# Mutating a nanobody against Rheinheimera CheD

The target is the probable chemoreceptor glutamine deamidase CheD from Rheinheimera.

Target sequence: MVRPVAPPHVIDMFLQPGEWLIADRDCRIRTLLGSCVSFTCWHAAARIGGMTHFLLPAASAAATELAPGRYADSGLSAMLSDLEKLGLKKNQLQVKIFGGACMFSGKIAQTRQIGQQNIAAARQLIVHHGLNCVAEHVGGFHHRNLIFEVWSGQVWLKQVKND

Starting nanobody, numbered sequentially along the chain: QVQLVEYGGGSVQAGGYLRLSCVASGSSISNFAMGWYRQAPGKERELVASISIDGKTNYADSVKGRFTISRDNAKNTVYLQMNSLKPEDTAVYYCAAYGKRFALIRYWGQGTQVTVSS

Co-folded model of the target and the binder:
Amino acid sequence: MVRPVAPPHVIDMFLQPGEWLIADRDCRIRTLLGSCVSFTCWHAAARIGGMTHFLLPAASAAATELAPGRYADSGLSAMLSDLEKLGLKKNQLQVKIFGGACMFSGKIAQTRQIGQQNIAAARQLIVHHGLNCVAEHVGGFHHRNLIFEVWSGQVWLKQVKND
Amino acid sequence: QVQLVEYGGGSVQAGGYLRLSCVASGSSISNFAMGWYRQAPGKERELVASISIDGKTNYADSVKGRFTISRDNAKNTVYLQMNSLKPEDTAVYYCAAYGKRFALIRYWGQGTQVTVSS
Repeated sequence: MVRPVAPPHVIDMFLQPGEWLIADRDCRIRTLLGSCVSFTCWHAAARIGGMTHFLLPAASAAATELAPGRYADSGLSAMLSDLEKLGLKKNQLQVKIFGGACMFSGKIAQTRQIGQQNIAAARQLIVHHGLNCVAEHVGGFHHRNLIFEVWSGQVWLKQVKND
Repeated sequence: QVQLVEYGGGSVQAGGYLRLSCVASGSSISNFAMGWYRQAPGKERELVASISIDGKTNYADSVKGRFTISRDNAKNTVYLQMNSLKPEDTAVYYCAAYGKRFALIRYWGQGTQVTVSS
């Protein structure tokens, strides 16, 4: 089996917090994660991928209506619905989760565990949707620069080791 | 929903320069990755240069060092500065915007002809 070759001309897409994005094999999707979490979804046969960047586990119905991508459940559900509209079923996806770092120290870190809450929410949603999660890189204390190469399904990490 | 119009094409001698502009309407380009494509007769349309919303650029090897893509979000315009033009650069040049949620969707301009003579 031969790995997919990178396109000769890559299109860089940047995913902002609270967004999700679906892209084809010419793209790579970059994002920066602290306590936020991303799902990556990859359909190997179509070479189409989706990526979320959610900030919080859950919200009220009103907040969800305004900004569904900011929340784990609604953001993932919206992206999965969009992939379904393209004919791409949940059971055909390779899913990965990233992020959820602790960006605070001391007593603030103990009372503000948003990163860990986001990780827990992501794992629960993996089970709830019956998704094939093939990798995760979560937790810790450092930002993650992610690069999702849609042509291969590979996700590259660059961590900022200290501040 | 975004409409794109290319300007600045024309005929030049080899070694010359042109500056293409792509003026957008209907939406602000500040939220779109943008690209320039070209299509020579009998060939497939190929990506020449792209620029992300945060300013990261990519170029085809055949134009690297000679072409520069830039964006002016205040004027809702993307530029392609083409220096050291070669006859092989002769093509119709198209501006593209990539869909914000669905990057598979491309919004195209109608194209502008660039002709480089020996």

All structures and binding changes here are computed predictions, not lab measurements.

1. Consider Ser50Trp, Tyr98Met and Phe102Val, which together greatly worsen predicted binding. In the starting design, Ser50 hydrogen-bonds to the backbone of target Val10, Tyr98 rests on target Ile11 and Met13, and Phe102 covers target Ile22, Asp82 and Leu86. The variant cannot be placed reliably, so crowding at 50 and lost aromatic packing are only possible causes.

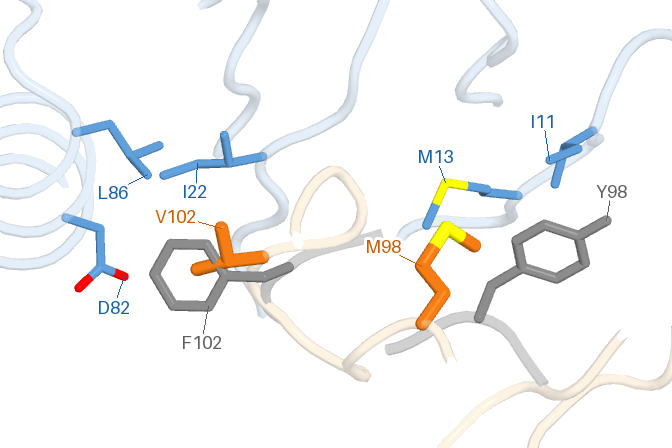
Phe102Val and Tyr98Met, with old side chains gray, new ones orange, and target Ile11, Met13, Ile22, Asp82 and Leu86 blue. Dashes in these pictures mark polar contacts in a single prediction; some don't hold up in repeat predictions, and the text doesn't count them.

2. With Asn58Gly, Ala103Gly and Leu104Arg included, the binder is expected to fall far behind the current lead, still the starting design. No dependable complex emerges. The mutations remove Asn58's hydrogen bonds to target Val10 and Asp12, and the Ala103 methyl beside target Met13 and Ala23. They also put a charge where Leu104 meets target Ile22 and Ile48, plausibly a poor match.

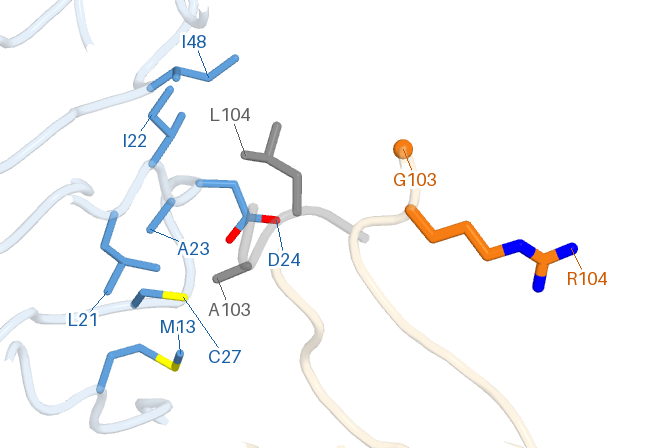
Ala103Gly and Leu104Arg laid onto the earlier pose, near target Met13, Ile22, Ala23 and Ile48.

3. Next come Tyr98Arg, Lys100Arg and Phe102Ile. Predicted affinity improves, and this becomes the current lead. Arg98 in CDR3 keeps the contact with target Ile11 and adds salt bridges to target Asp24 and Asp26. That charge pairing may outweigh several losses: Arg100 lacks the lysine's bridge to target Glu19, and Ile102 holds target Ile22 and Asp82 but not Leu86. The pose also shifts, bringing binder Leu104 onto target Leu86 while binder Ala33, Ser52 and Ile53 lose contacts.

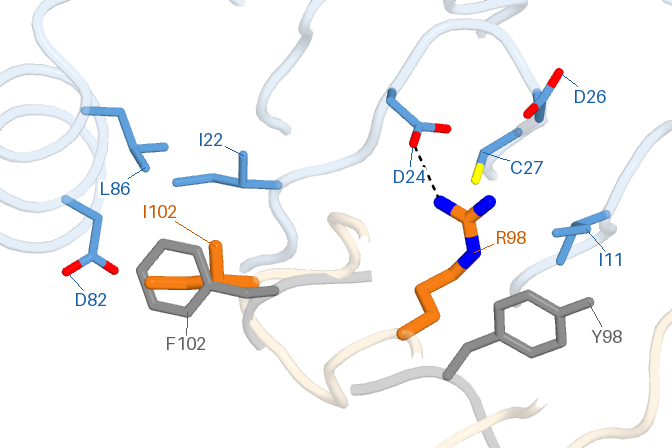
Phe102Ile and Tyr98Arg with target Ile11, Ile22, Asp24, Asp26 and Asp82.

4. The Arg98Trp, Ala103Phe and Leu104Asn variant, modelled with the target, is seemingly a much weaker binder. It has no trustworthy pose to inspect. Tryptophan cannot replace Arg98's salt bridges, phenylalanine may crowd target Met13 and Ala23, and asparagine probably suits target Ile48 and Leu86 less well than leucine does.

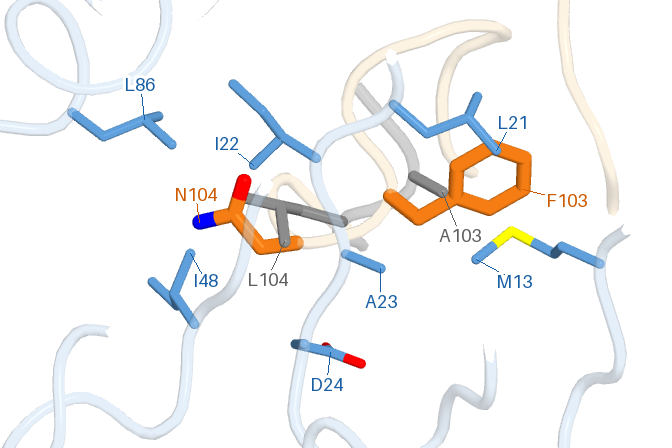
Ala103Phe and Leu104Asn with target Met13, Ala23, Ile48 and Leu86.

5. Arg98His, Ile102Asn and Ala103Phe are predicted to render the binder far less potent than the current lead. Again the placement is uncertain. Histidine, short and mostly neutral, is probably a poor partner for target Asp24 and Asp26. Asn102 gives up a hydrophobic side chain beside target Ile22, and Phe103 repeats the bulk of step 4.

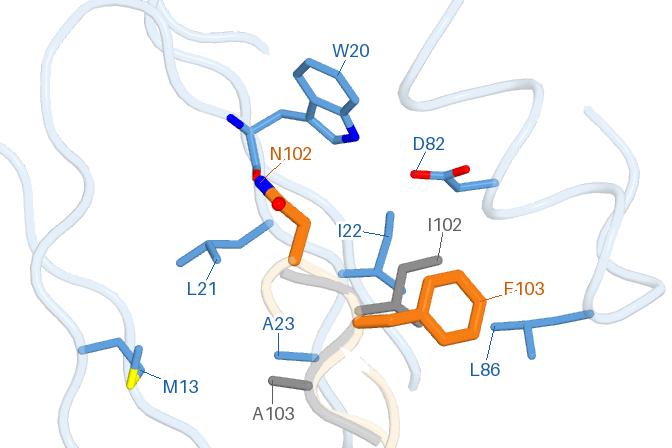
Ala103Phe and Ile102Asn with target Met13, Ile22, Ala23 and Asp82.

6. Against the current lead, the Gly99Thr, Leu104Val and Ile105Val variant wins on predicted affinity and is carried forward. Val104 stays against target Ala23, Asp24 and Ile48 but lets go of Leu86. Where Ile105 only grazes target Asp24, Val105 makes a backbone hydrogen bond to it. Binder Ala103 gains a backbone bond there too, and framework Tyr37 meets target Asp26. Smaller side chains may let CDR3 settle closer. Thr99, like the glycine, has no lasting target contact, though it could stiffen the loop.

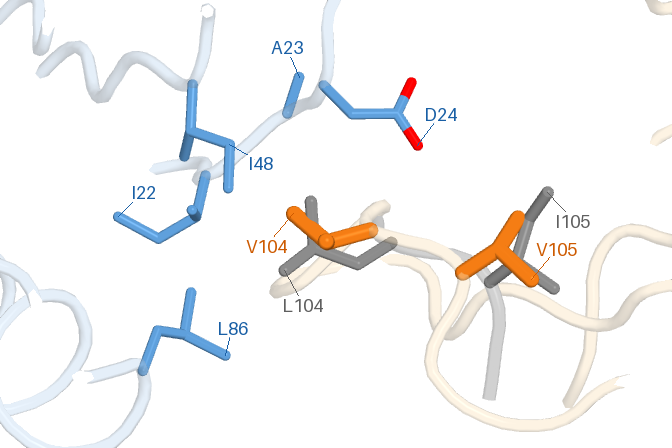
Leu104Val and Ile105Val with target Ala23, Asp24, Ile48 and Leu86.

7. Consider Tyr59Leu, Arg101His and Val105Leu, which sharply weaken modelled binding. His101 preserves the arginine's contacts with target Trp20 and Ile22, even adding a hydrogen bond to the Trp20 backbone. However, the pose changes, Leu105 loses the bond to target Asp24, and Leu59 loses a faint contact with target His9. These changes may matter more than the added bond.

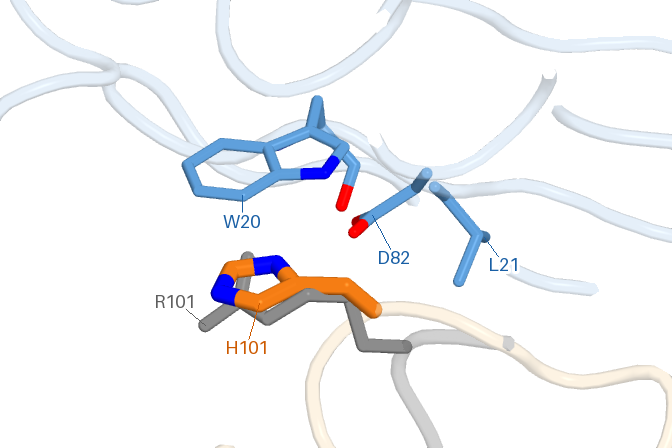
Arg101His with target Trp20, Leu21 and Asp82.

8. As long as Arg100Lys, Val104Ile and Val105Ile are all included, the binder is expected to trail the current lead badly. In that lead, Arg100 now forms a salt bridge with target Glu19, whereas Lys100 merely brushes target Met13 and Leu21. Binder Ser50 also loses its packing against target His9. Ile104 adds target Ile22 and Ile105 keeps the backbone bond, which apparently does not compensate.

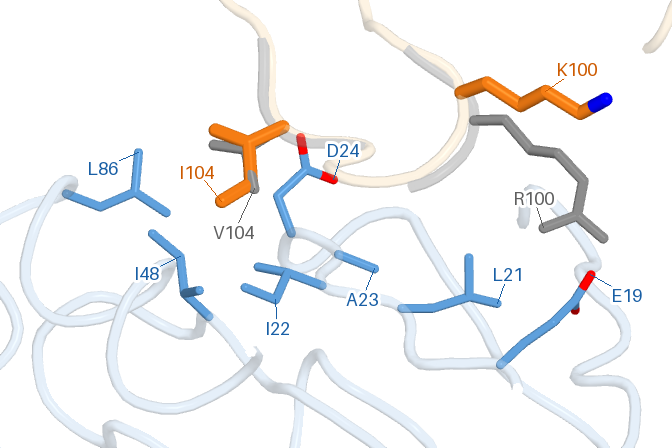
Val104Ile and Arg100Lys with target Glu19, Leu21, Ile22 and Ile48.

9. This step brings Tyr59Phe, Arg98His and Val105Ile. Computed affinity drops steeply, and no credible pose remains. Tyr59 only skims target His9, and isoleucine at 105 can keep its backbone bond, as step 8 shows. The likeliest cause is therefore removing Arg98's charge from target Asp24 and Asp26, though that mutation is not isolated.

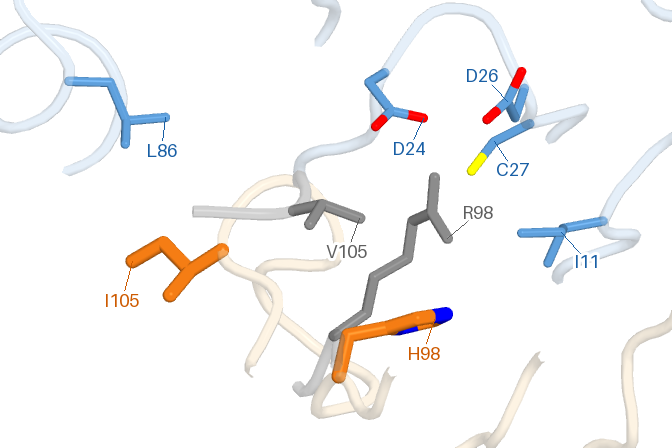
Arg98His and Val105Ile with target Ile11, Asp24 and Asp26.

10. Modelled in complex, the Asn58Ser, Arg98Asn and Arg101Ser variant looks far weaker than the current lead. Its position on the target is unresolved. All three side chains get shorter: Asn58 beside target His9, Arg98 at the target's aspartate pair, and Arg101 along target Trp20. Lost reach and lost positive charge could both contribute.

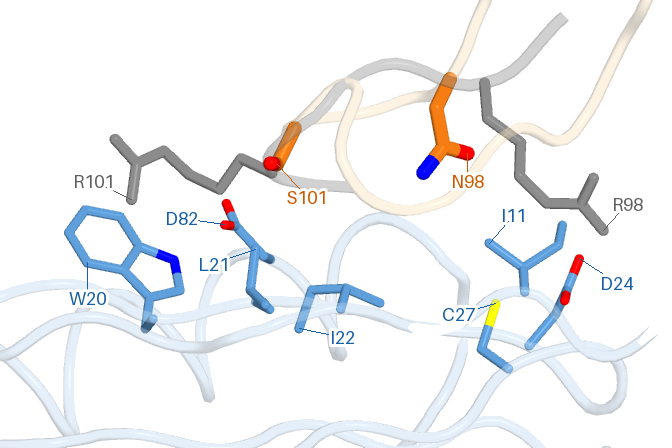
Arg101Ser and Arg98Asn with target Ile11, Trp20, Ile22 and Asp24.

11. Arg100Lys and Val105Ile are predicted to make the binder less potent than the current lead. Lys100 again misses target Glu19, while Ile105 retains the bond to target Asp24. This is step 8 without Val104Ile, and the drop is smaller, suggesting that isoleucine at 104 does harm in this background despite touching more of the target.

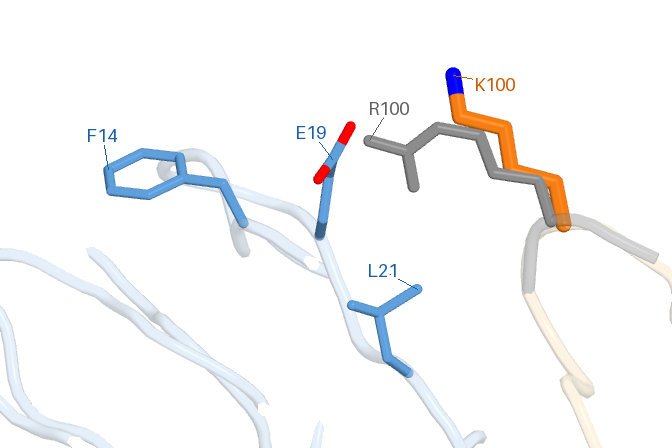
Arg100Lys with target Phe14, Glu19 and Leu21.

12. Against the current lead, the Phe32Tyr and Ala33Ile variant comes out ahead on predicted affinity and takes its place. In CDR1, Ile33 reaches target Ile11 where alanine has no steady contact, plausibly adding hydrophobic burial. Residue 32 stays off the interface. Elsewhere, binder Arg100 gains a hydrogen bond to the target's Phe14 backbone and contact with its Leu21, and framework Glu44 pairs with target Arg25. Binder Ile102 slips off target Ile22.

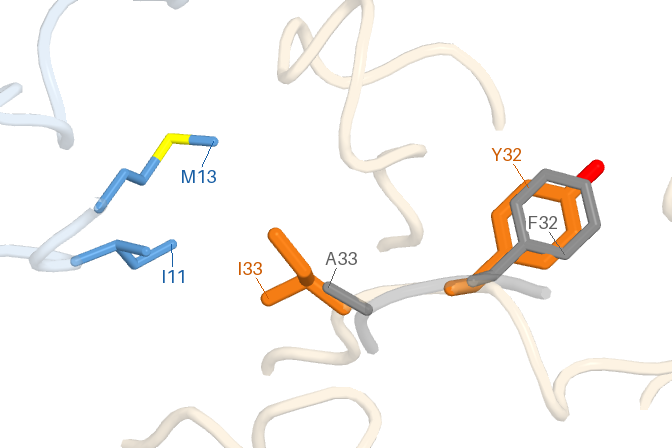
Ala33Ile and Phe32Tyr with target Ile11 and Met13.

13. Consider Ser50Thr, Ala103Phe and Val104Thr, which make predicted binding much worse. Ser50 hydrogen-bonds to target His9 and sits against target Ile11, but Thr50 hardly reaches either. Phe103 keeps its backbone bonds and target Met13, trading target Ala23 for Ile11 and Cys27. Thr104 keeps valine's neighbours but brings a hydroxyl near target Ile48. Binder Ile102 regains target Ile22, yet Arg100 loses target Phe14, Glu19 and Leu21, perhaps because the new ring displaces it.

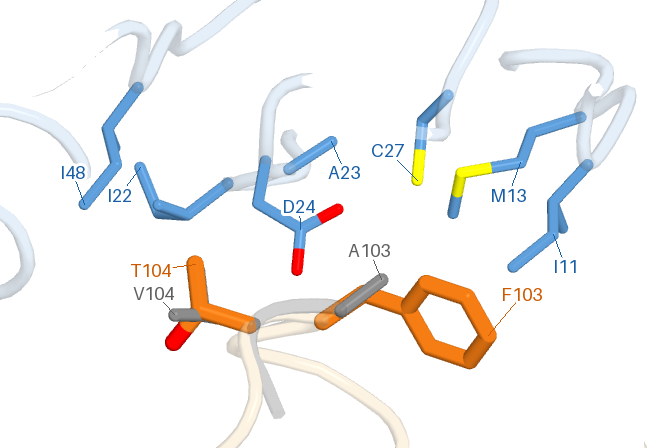
Ala103Phe and Val104Thr with target Ile11, Met13, Ala23, Cys27 and Ile48.

14. With Arg100Lys and Val105Thr included, the binder is expected to underperform the current lead. This time lysine does bridge to target Glu19, but it lacks arginine's hold on target Phe14 and Leu21, so charge alone seems insufficient. Thr105 keeps the backbone bond to target Asp24. The bridge from binder Glu44 to target Arg25 disappears, which may add to the loss.

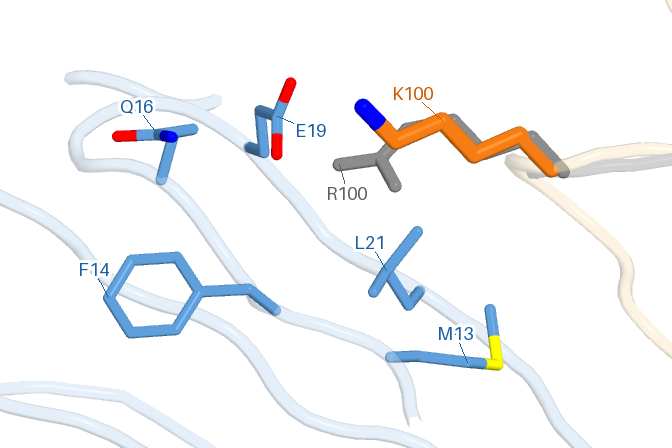
Arg100Lys with target Met13, Phe14, Gln16, Glu19 and Leu21.

15. The mutations here are Ile102Phe and Val104Leu. Predicted affinity falls. Both restored starting residues add contacts with target Ile22 and Leu86. However, binder Val105 loses its bond to target Asp24, Arg100 leaves target Leu21, and framework Glu46 leaves target Pro8. The extra bulk may prevent CDR3 from seating closely.

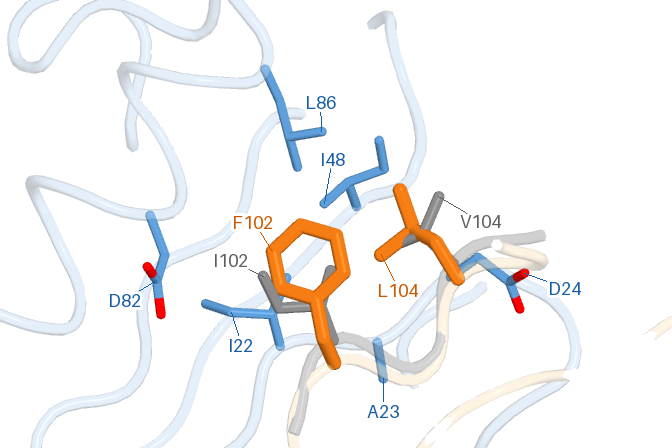
Val104Leu and Ile102Phe with target Ile22, Asp24, Ile48, Asp82 and Leu86.

The best design comes from step 12 and is predicted to bind far better than the start, with a confidently modelled interface. It carries Phe32Tyr, Ala33Ile, Tyr98Arg, Gly99Thr, Lys100Arg, Phe102Ile, Leu104Val and Ile105Val.

Final sequence: QVQLVEYGGGSVQAGGYLRLSCVASGSSISNYIMGWYRQAPGKERELVASISIDGKTNYADSVKGRFTISRDNAKNTVYLQMNSLKPEDTAVYYCAARTRRIAVVRYWGQGTQVTVSS

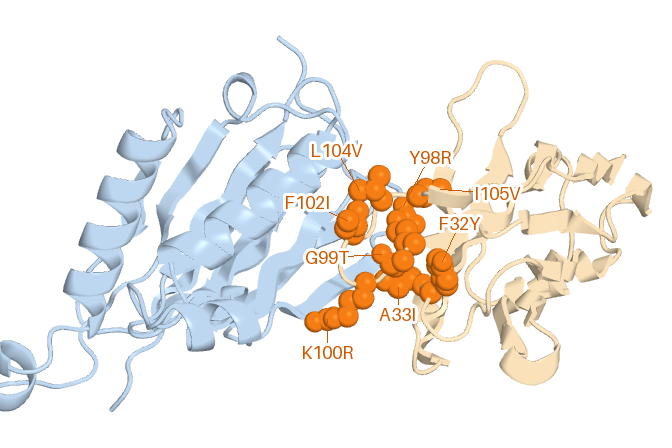
The whole final complex, with the target pale blue, the binder pale orange and side chains that differ from the start as orange spheres.

The predictions favor a CDR3 whose backbone, at binder positions 101, 103 and 105, hydrogen-bonds along target Ile22 and Asp24. Around it they favor modest aliphatic side chains: Ile102, Ala103, Val104 and Val105. Arginine is preferred at 98 for target Asp24 and Asp26, at 100 for target Glu19 and the Phe14 backbone, and at 101 against target Trp20. Outside CDR3, hydrophobic Ile33 suits target Ile11, and small, polar Ser50 suits target His9.

Since the mutations come in groups, these preferences are inferences. They argue against removing the charge at 98, using lysine at 100, enlarging 50 or 102 through 104, or making 104 polar. Extra side-chain packing seems a poor trade when it costs a backbone bond or an arginine's contacts.